An arginine lying next to a glutamate on one strand is the landmark of this binding site on antitoxin YwqK from Burkholderia. The rest of the site mixes charged, aromatic and aliphatic residues from strands, loops and a helix. The binder is a nanobody.

Target sequence: MNREAPMSDLTYKSNGLTYLGATPFSGVAYSENEMGVREEETSYVDGLRCGLSREWNDDGTLVKEAMYSWDVFHGAARTWHDNGQLERDGEYEYGIALHEKLWDEQGNLLSDYVLSKDDGQYEFLEKLRQIYRGGKNVGDDESEPAQT

Starting nanobody: QVQLVESGGGLVQAGGSLRLSCAASGSVLEHLDVGWYRQAPGKQRELVAAINTRGGTKYADSVKGRFTISRGNAKNTVYLQMNSLSVEDTAVYYCAAQRFDGGLILFMEELVNYWGQGTQVTVSS

Computed backbone of the complex, before any changes:
Amino acid sequence: MNREAPMSDLTYKSNGLTYLGATPFSGVAYSENEMGVREEETSYVDGLRCGLSREWNDDGTLVKEAMYSWDVFHGAARTWHDNGQLERDGEYEYGIALHEKLWDEQGNLLSDYVLSKDDGQYEFLEKLRQIYRGGKNVGDDESEPAQT
Amino acid sequence: QVQLVESGGGLVQAGGSLRLSCAASGSVLEHLDVGWYRQAPGKQRELVAAINTRGGTKYADSVKGRFTISRGNAKNTVYLQMNSLSVEDTAVYYCAAQRFDGGLILFMEELVNYWGQGTQVTVSS
């Protein structure tokens, strides 16, 4: 079920969850500028970003497109400066960047990160994968993230 | 390579206040989840406070109500305001940053990508 709510009805609380009233929100949150032009669409499950998030600037230019799970990047994430220059380009799993580049408004590269096997996050990612896929009844085939 | 630089440490009387600052080379801090860790002599390093890229915060129980983490207006600086300091707050304080736009659930030492060199805070009676 796609439930839509304006972001003005939602509250991001300091516990890290987004609420509609007293209930963690599930559905698509959106906002519009003063002219009624869409600024953001973000999918939520139980108060956490989950699924596609898109943002546009005031003239309708896309400035963010990112995939989330559990309020962290999971999949591709791209953002752009208001001038159209790329700001971020990365791929993520469980919030851990597999690779990520960041640029300033002039197109200068600020950061070029690639996860290495010597990084503690590499070991932690492997642990997360094994917990998710490494249950005794879970398959290890490439076509499915987990088997029941 | 991102480098984090802390400032604002020093000697302070018990009951006093200090404000620590953390800045990153290359103006990338607004894209990172940032936290403060501390380590007293003979103790394990512990998370004190963290702030994600959306302004969500998390605090250790020992500092709730006394410490406040925030981002500066320029978005390349993170502050730790420390009020009502006691001798138990004496430690080296480290700025830490995580490379992904994570929720507060995943702010943990195993996921820190960048560490500052540390700044000493000493609280005297």
């Amino acid at each position: 079920m796609n439930r839509e709510a304006p972001m003005s009805d939602l509250t991001y609380k300091s516990n890290g969850l987004t609420y509609l009233g007293a209930t963690p929100f599930s559905g698509v949150a959106y906002s519009e500028n003063e002219m009624g032009v869409r600024e953001e669409e973000t999918s939520y499950v139980d108060g956490l970003r989950c699924g596609l998030s898109r943002e546009w600037n005031d003239d309708g230019t896309l400035v963010k497109e990112a995939m989330y799970s559990w309020d962290v990047f999971h999949g591709a994430a791209r953002t752009w400066h208001d001038n159209g220059q790329l700001e971020r380009d990365g791929e993520y799993e469980y919030g851990i960047a597999l690779h990520e580049k960041l640029w300033d408004e002039q197109g200068n590269l600020l950061s070029d990160y690639v996860l290495s096997k010597d990084d503690g996050q590499y070991e932690f990612l492997e642990k997360l994968r094994q917990i998710y896929r490494g249950g005794k009844n879970v398959g290890d085939d490439e076509s499915e993230p987990a088997q029941t | 390579q991102v480098q984090l630089v802390e400032s604002g440490g020093g000697l302070v009387q018990a009951g006093g206040s200090l404000r620590l600052s953390c800045a990153a080379s290359g103006s990338v801090l607004e894209h990172l989840d940032v936290g403060w860790y501390r380590q007293a002599p003979g103790k394990q390093r512990e998370l004190v406070a963290a702030i994600n890229t959306r302004g969500g915060t998390k605090y250790a129980d020992s500092v709730k109500g006394r410490f406040t983490i925030s981002r500066g207006n320029a978005k390349n600086t993170v502050y730790l305001q420390m009020n009502s300091l006691s001798v138990e707050d004496t430690a080296v304080y480290y700025c830490a940053a995580q490379r992904f736009d994570g929720g507060l659930i995943l702010f943990m030492e195993e996921l820190v990508n960048y560490w500052g060199q540390g700044t000493q805070v000493t609280v005297s009676s």

Every structure and outcome here reflects how a computational model sees the interface, and none comes from a laboratory measurement. Residues are numbered sequentially along each chain, without an antibody numbering scheme, which makes the target's landmark Arg88 and its neighbour Glu87.

In the starting design, CDR1 lies against the target's strands, CDR2 sits by target Tyr12 and Arg49, and the long CDR3 reaches across loops and strands to the helix bearing target Gln121 and Phe124. All edits are in the nanobody. Each mutant is made from and compared with the current lead, the best design so far.

## Mutant 1: positions 26 and 100

Gly26 to Leu with Phe100 to Pro is predicted to bind worse. In the starting design, binder Gly26 only grazes target Leu110, while binder Phe100 in CDR3 rests on target Val72 and Gly95. The mutant cannot be placed reliably, so its contacts are unknown. Proline removes the aromatic ring and constrains the backbone, a plausible cause, although the leucine may contribute. The starting design remains the current lead.

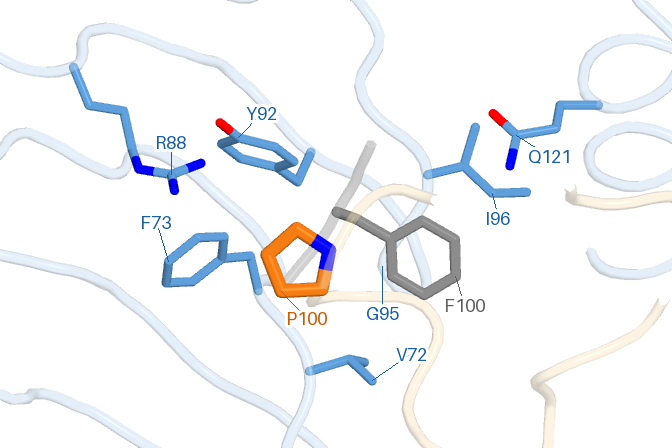
Phe100 to Pro, overlaid on the earlier pose, with the old side chain gray, the new one orange, and target residues including Val72 and Gly95 blue. In every panel, a dashed line is a polar contact in that particular model; the description keeps to bonds found in a majority of the models.

## Mutant 2: positions 31 and 104

His31 to Phe with Leu104 to Phe gives a predicted gain. In CDR1, Phe31 lies against target Glu87 and Leu102, as the histidine does. In CDR3, Leu104 merely brushes target Ser14, whereas Phe104 settles on target Val72, a suitable nonpolar partner for its ring.

Binder Asp101 also gains a salt bridge to target Arg88 and backbone hydrogen bonds to target Phe73 and Gly95. Packing is lost between binder Arg99 and target Glu100, and between binder Leu111 and target Ile96. A better seated CDR3 may explain the gain, but neither edit can be credited alone. Both are carried forward.

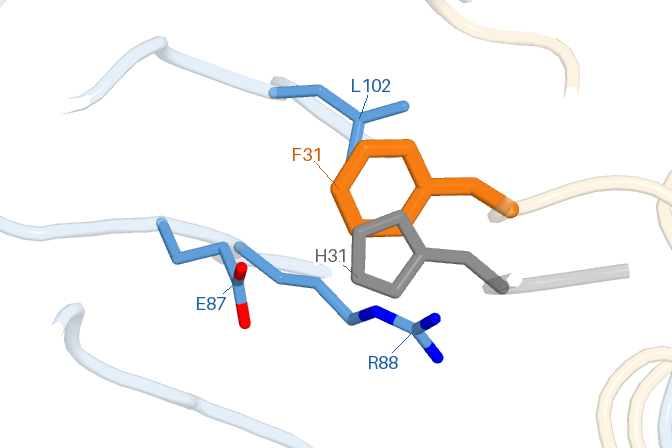
His31 to Phe beside target Glu87, Arg88 and Leu102.

## Mutant 3: positions 31 and 111

Phe31 to Arg with Leu111 to Phe is expected to reduce affinity. In the current lead, binder Phe31 covers target Glu87 and Leu102, while Leu111 in CDR3 nestles against target Gln121 and Phe124, with a backbone hydrogen bond to the glutamine. No dependable pose emerges for the mutant. The new arginine might be repelled by target Arg88, or the phenylalanine might fit the helix poorly. Neither edit is kept.

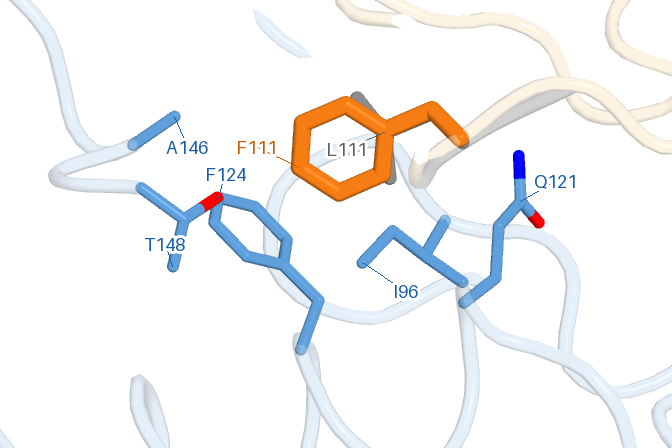
Leu111 to Phe, overlaid on the earlier pose, near target Ile96, Gln121 and Phe124.

## Mutant 4: positions 99 and 103

Arg99 to Val with Gly103 to Asn brings a large predicted loss. Binder Arg99 in CDR3 ties several target residues together: it forms a salt bridge with Glu100, hydrogen bonds to Ser111, lies against Tyr113 and has a backbone hydrogen bond with Gln121. Binder Gly103 bonds backbone to backbone with target Asp71.

The mutant's position on the target is uncertain. Valine lacks arginine's reach and charge, which probably matters, though asparagine could also disturb the loop. The current lead stands.

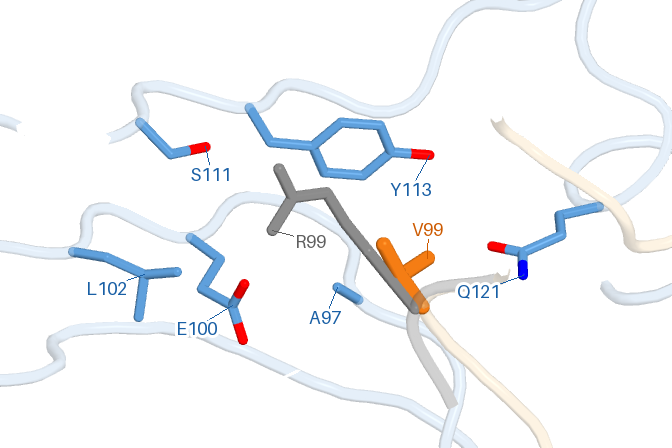
Arg99 to Val, overlaid on the earlier pose, with target Glu100, Ser111, Tyr113 and Gln121.

## Mutant 5: position 102

Gly102 to Leu leaves predicted binding about the same. This CDR3 glycine skims target Arg49, Asp71 and Val72, and the leucine makes only a glancing contact with Val72. Binder Asp101 loses its salt bridge to target Arg88 and its backbone bond to target Phe73, and binder Gly103 loses its bond to target Asp71. The contacts do not explain why these losses carry no evident cost. The edit is not adopted.

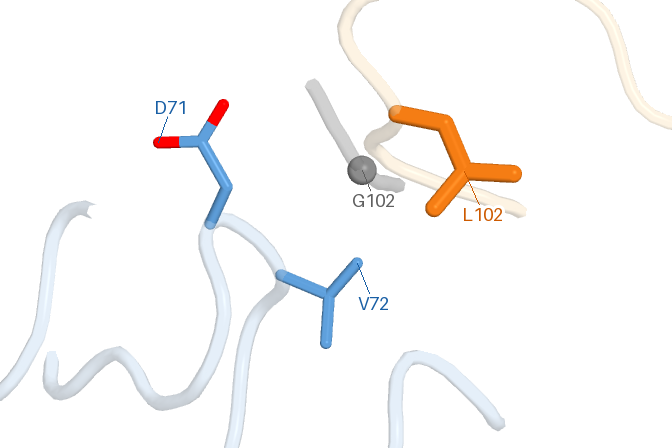
Gly102 to Leu beside target Asp71 and Val72.

## Mutant 6: positions 28 and 31

Val28 to Ile with Phe31 to His is expected to bind about as well as the current lead. Binder Val28 sits on target Leu102 and Leu110, and isoleucine keeps the first while trading the second for target Ser111. Binder His31 retains the packing against target Glu87 and Leu102 and adds a hydrogen bond to target Arg88. This part of CDR1 seems tolerant of similar shapes, unless the edits offset each other. Val28 and Phe31 stay.

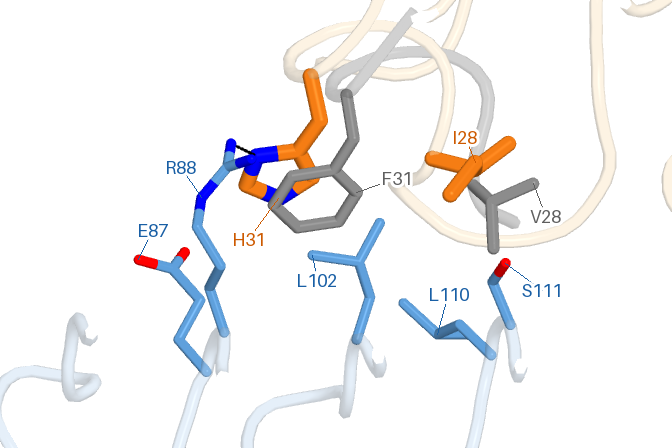
Phe31 to His and Val28 to Ile, with target Glu87, Arg88, Leu102, Leu110 and Ser111.

## Mutant 7: position 99

Arg99 to Gln is predicted to bind far worse. The arginine's network with target Glu100, Ser111, Tyr113 and Gln121 gives way to a complex that cannot be modelled with confidence. Glutamine can still form hydrogen bonds, but it is shorter and neutral. This single edit isolates the position and suggests that a long, positive side chain is needed opposite target Glu100. Arg99 is retained.

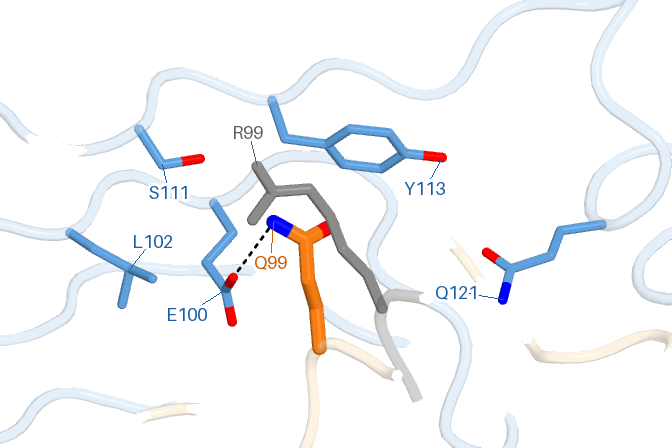
Arg99 to Gln among target Glu100, Ser111, Tyr113 and Gln121.

## Mutant 8: positions 56 and 98

Gly56 to Arg with Gln98 to Leu is expected to enhance affinity. Gly56 in CDR2 has no consistent target contact, whereas Arg56 lies against target Tyr12 and hydrogen bonds to it. Arginine suits tyrosine because it offers both a flat surface and hydrogen bond donors. Binder residue 98 only grazes target Gln121 before and after. The tyrosine contact is the more visible explanation, but the edits are not tested apart. Both enter the current lead.

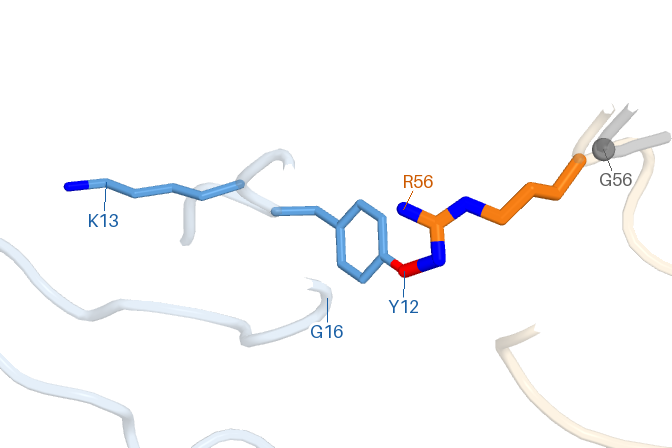
Gly56 to Arg near target Tyr12, Lys13 and Gly16.

## Mutant 9: position 111

With Leu111 to Glu, the nanobody is expected to be a much weaker binder. The leucine fits against target Gln121 and Phe124, while the glutamate mutant finds no well-defined pose. Pressing a carboxylate against a phenyl ring means shedding water without gaining a countercharge, so the helix probably prefers a nonpolar partner. Leu111 stays.

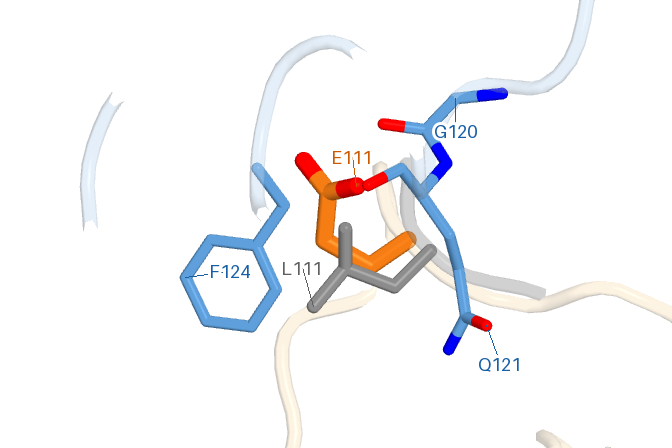
Leu111 to Glu beside target Gly120, Gln121 and Phe124.

## Mutant 10: position 101

Asp101 to Glu produces a large predicted gain. Both acids make the same contacts from CDR3: backbone hydrogen bonds with target Phe73 and Gly95, packing against that phenylalanine, and a salt bridge with target Arg88. Elsewhere, binder Asn113 gains a hydrogen bond to target Asp119.

The contacts alone hardly explain so large a change. Glutamate's extra methylene may let the charge reach the arginine while the backbone sits more comfortably. This mutant becomes the current lead.

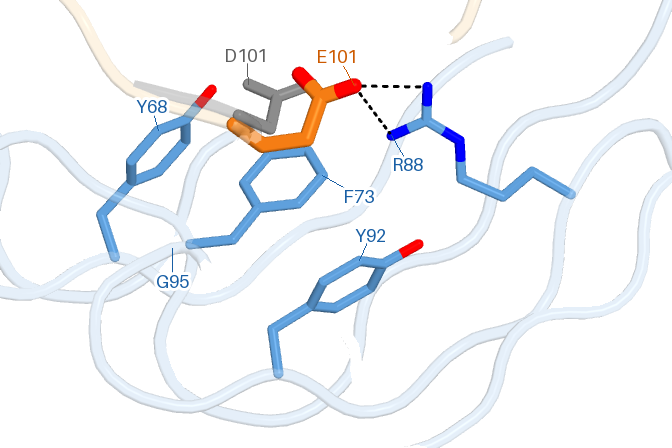
Asp101 to Glu with target Phe73, Arg88, Tyr92 and Gly95.

## Mutant 11: positions 101 and 111

Glu101 to Asn with Leu111 to Tyr is predicted to bind far worse. Binder Asn101 keeps the backbone bond to target Phe73, but only touches target Gly95 and has no salt bridge to target Arg88. Binder Tyr111 keeps the backbone bond to target Gln121, lies against target Gly95, Ile96 and Phe124, and hydrogen bonds to the backbone of target Tyr94.

The pose shifts. Among other changes, binder Arg54 gains a salt bridge with target Glu55, while binder Val28 and Arg56 lose their packing against target Leu102 and Tyr12, respectively. The new contacts apparently fail to repay the old ones, and both edits are dropped.

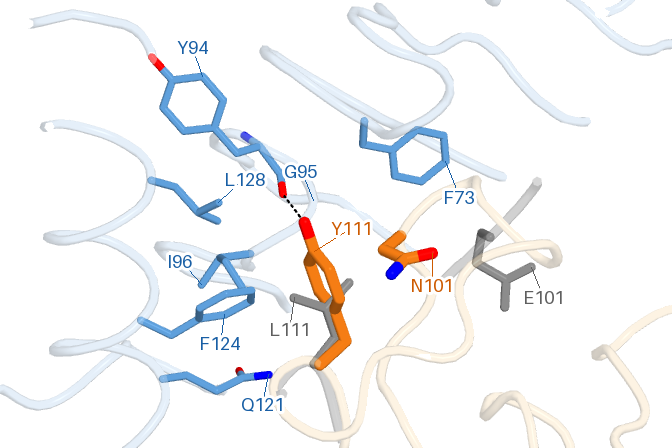
Leu111 to Tyr and Glu101 to Asn, with the old binder overlaid on the new pose, near target Phe73, Tyr94, Gly95 and Phe124.

## Mutant 12: positions 100 and 111

Phe100 to Val with Leu111 to Gln is expected to reduce affinity sharply. In the current lead, binder Phe100 covers target Val72 and Gly95, and binder Leu111 meets the target helix. The mutant has no trustworthy placement. One edit shrinks a nonpolar side chain and the other introduces a polar one, so lost hydrophobic packing at either place could be responsible. Neither is kept.

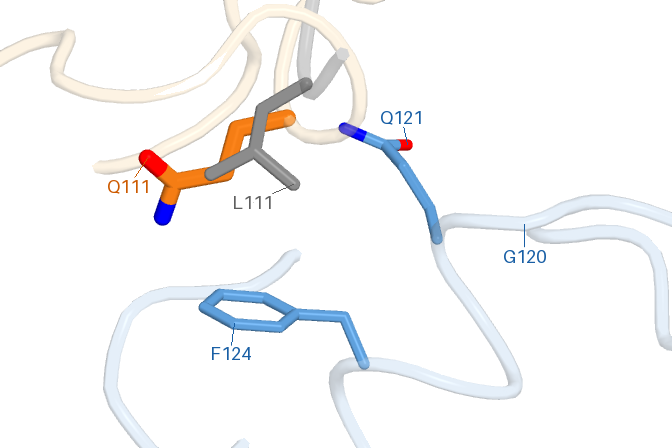
Leu111 to Gln beside target Gly120, Gln121 and Phe124.

## Mutant 13: positions 54 and 99

Arg54 to Trp with Arg99 to Ser gives a large predicted loss. Binder Arg54 in CDR2 lies against target Arg49, so replacing it removes a close approach of like charges. Serine, however, cannot reproduce the salt bridge from binder Arg99 to target Glu100. The new contacts are unresolved. Mutant 7 suggests that losing Arg99 could suffice, leaving the tryptophan's effect unknown. The current lead is unchanged.

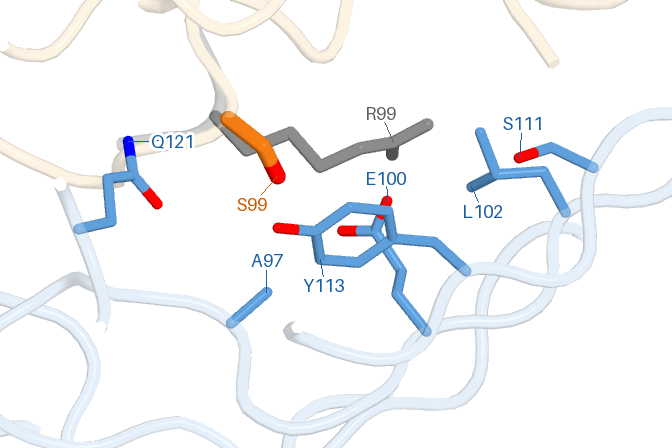
Arg99 to Ser, overlaid on the earlier pose, with target Glu100, Ser111, Tyr113 and Gln121.

## Mutant 14: position 101

Glu101 to Trp is expected to make a weaker binder. Tryptophan preserves the backbone bonds to target Phe73 and Gly95, spreads over target Phe73, Arg88, Tyr92 and Glu100, and hydrogen bonds to the last of these. The salt bridge to target Arg88 disappears, as does the packing of binder Val28 against target Leu102. Broader contact seems a poor exchange for the matched charge, and Glu101 stays.

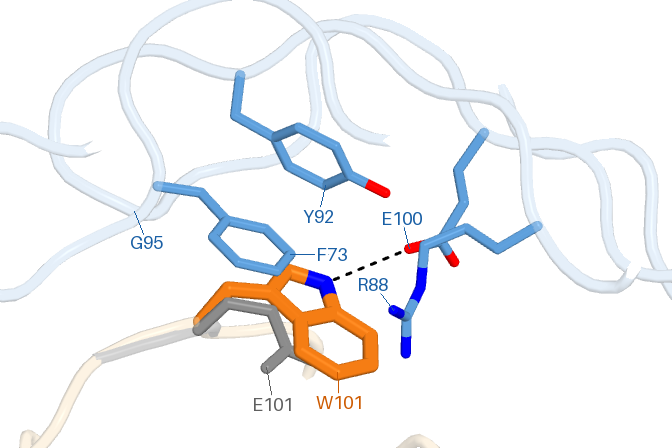
Glu101 to Trp among target Phe73, Arg88, Tyr92, Gly95 and Glu100.

## Mutant 15: positions 28 and 101

Val28 to Leu with Glu101 to Leu is predicted to bind much worse. Binder Leu28 only brushes target Leu110, where valine engages both it and target Leu102. Binder Leu101 keeps the backbone bonds and rests on target Phe73 and Tyr92, but cannot form a salt bridge with target Arg88. Binder Asn113 also loses its bond to target Asp119. The missing charge and looser CDR1 packing may both contribute, and neither edit is adopted.

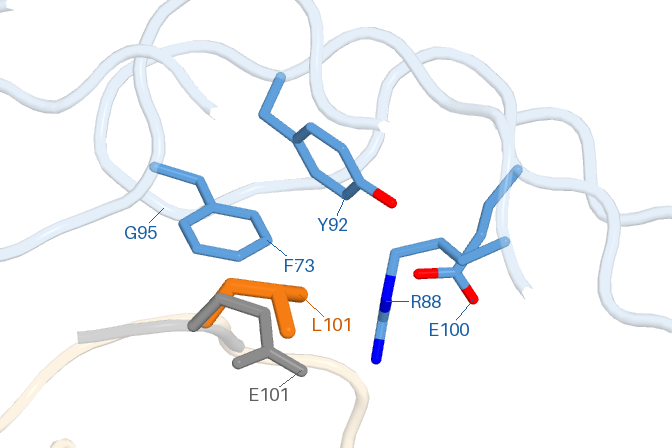
Glu101 to Leu with target Phe73, Arg88, Tyr92 and Gly95.

## Mutant 16: positions 98 and 106

Leu98 to Lys with Leu106 to Ile results in a predicted loss. Binder residue 98 remains at the fringe of target Gln121. Binder Leu106 leans on target Phe124, whereas Ile106 has no consistent contact and binder Met108 meets that ring instead. Isoleucine's branching near the backbone may reshape CDR3, though the lysine's charge could also matter. Both edits are set aside.

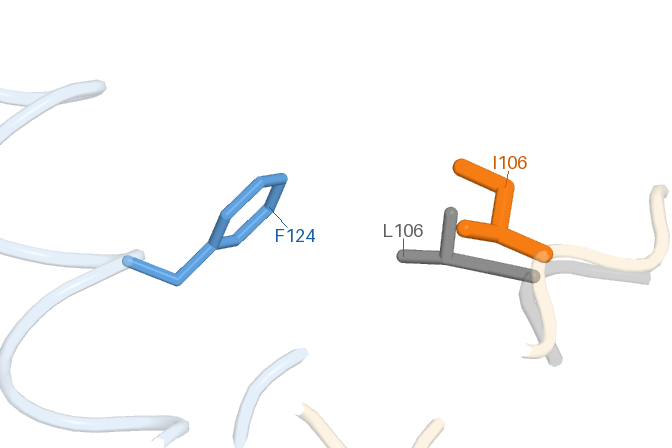
Leu106 to Ile near target Phe124.

## The final design and the target's preferences

Mutant 10 is the best design overall and is predicted to bind far better than the start. It carries His31 to Phe, Gly56 to Arg, Gln98 to Leu, Asp101 to Glu and Leu104 to Phe.

Final nanobody: QVQLVESGGGLVQAGGSLRLSCAASGSVLEFLDVGWYRQAPGKQRELVAAINTRGRTKYADSVKGRFTISRGNAKNTVYLQMNSLSVEDTAVYYCAALRFEGGFILFMEELVNYWGQGTQVTVSS

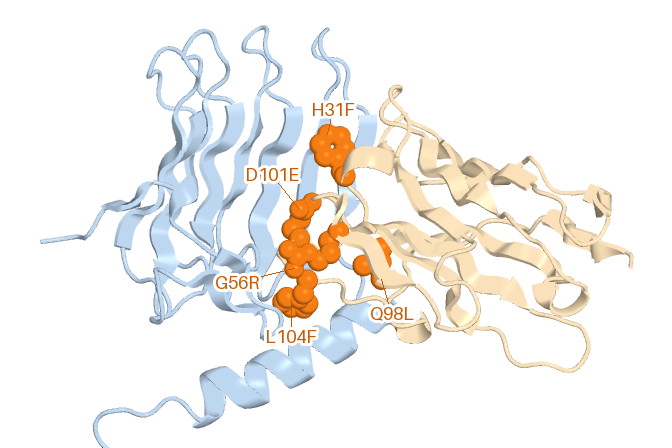
The final complex, with the target pale blue, the binder pale orange and the side chains that differ from the start as orange spheres.

The predictions favor an interface carried by CDR3, and single edits give the clearest evidence at three binder positions. Position 99 wants arginine opposite target Glu100. Position 101 wants an acid opposite target Arg88, with glutamate well ahead of aspartate. Position 111 does best with leucine against target Gln121 and Phe124.

Paired edits give more tentative support to binder Phe100 and Phe104 around target Val72, binder Leu106 on target Phe124, and binder Arg56 on target Tyr12. In CDR1, valine or isoleucine at 28 and phenylalanine or histidine at 31 appear acceptable beside target Leu102. The predictions argue against shorter, neutral side chains at binder position 99, a negative charge at 111, and giving up the acid at 101, even for a larger residue that touches more of the target.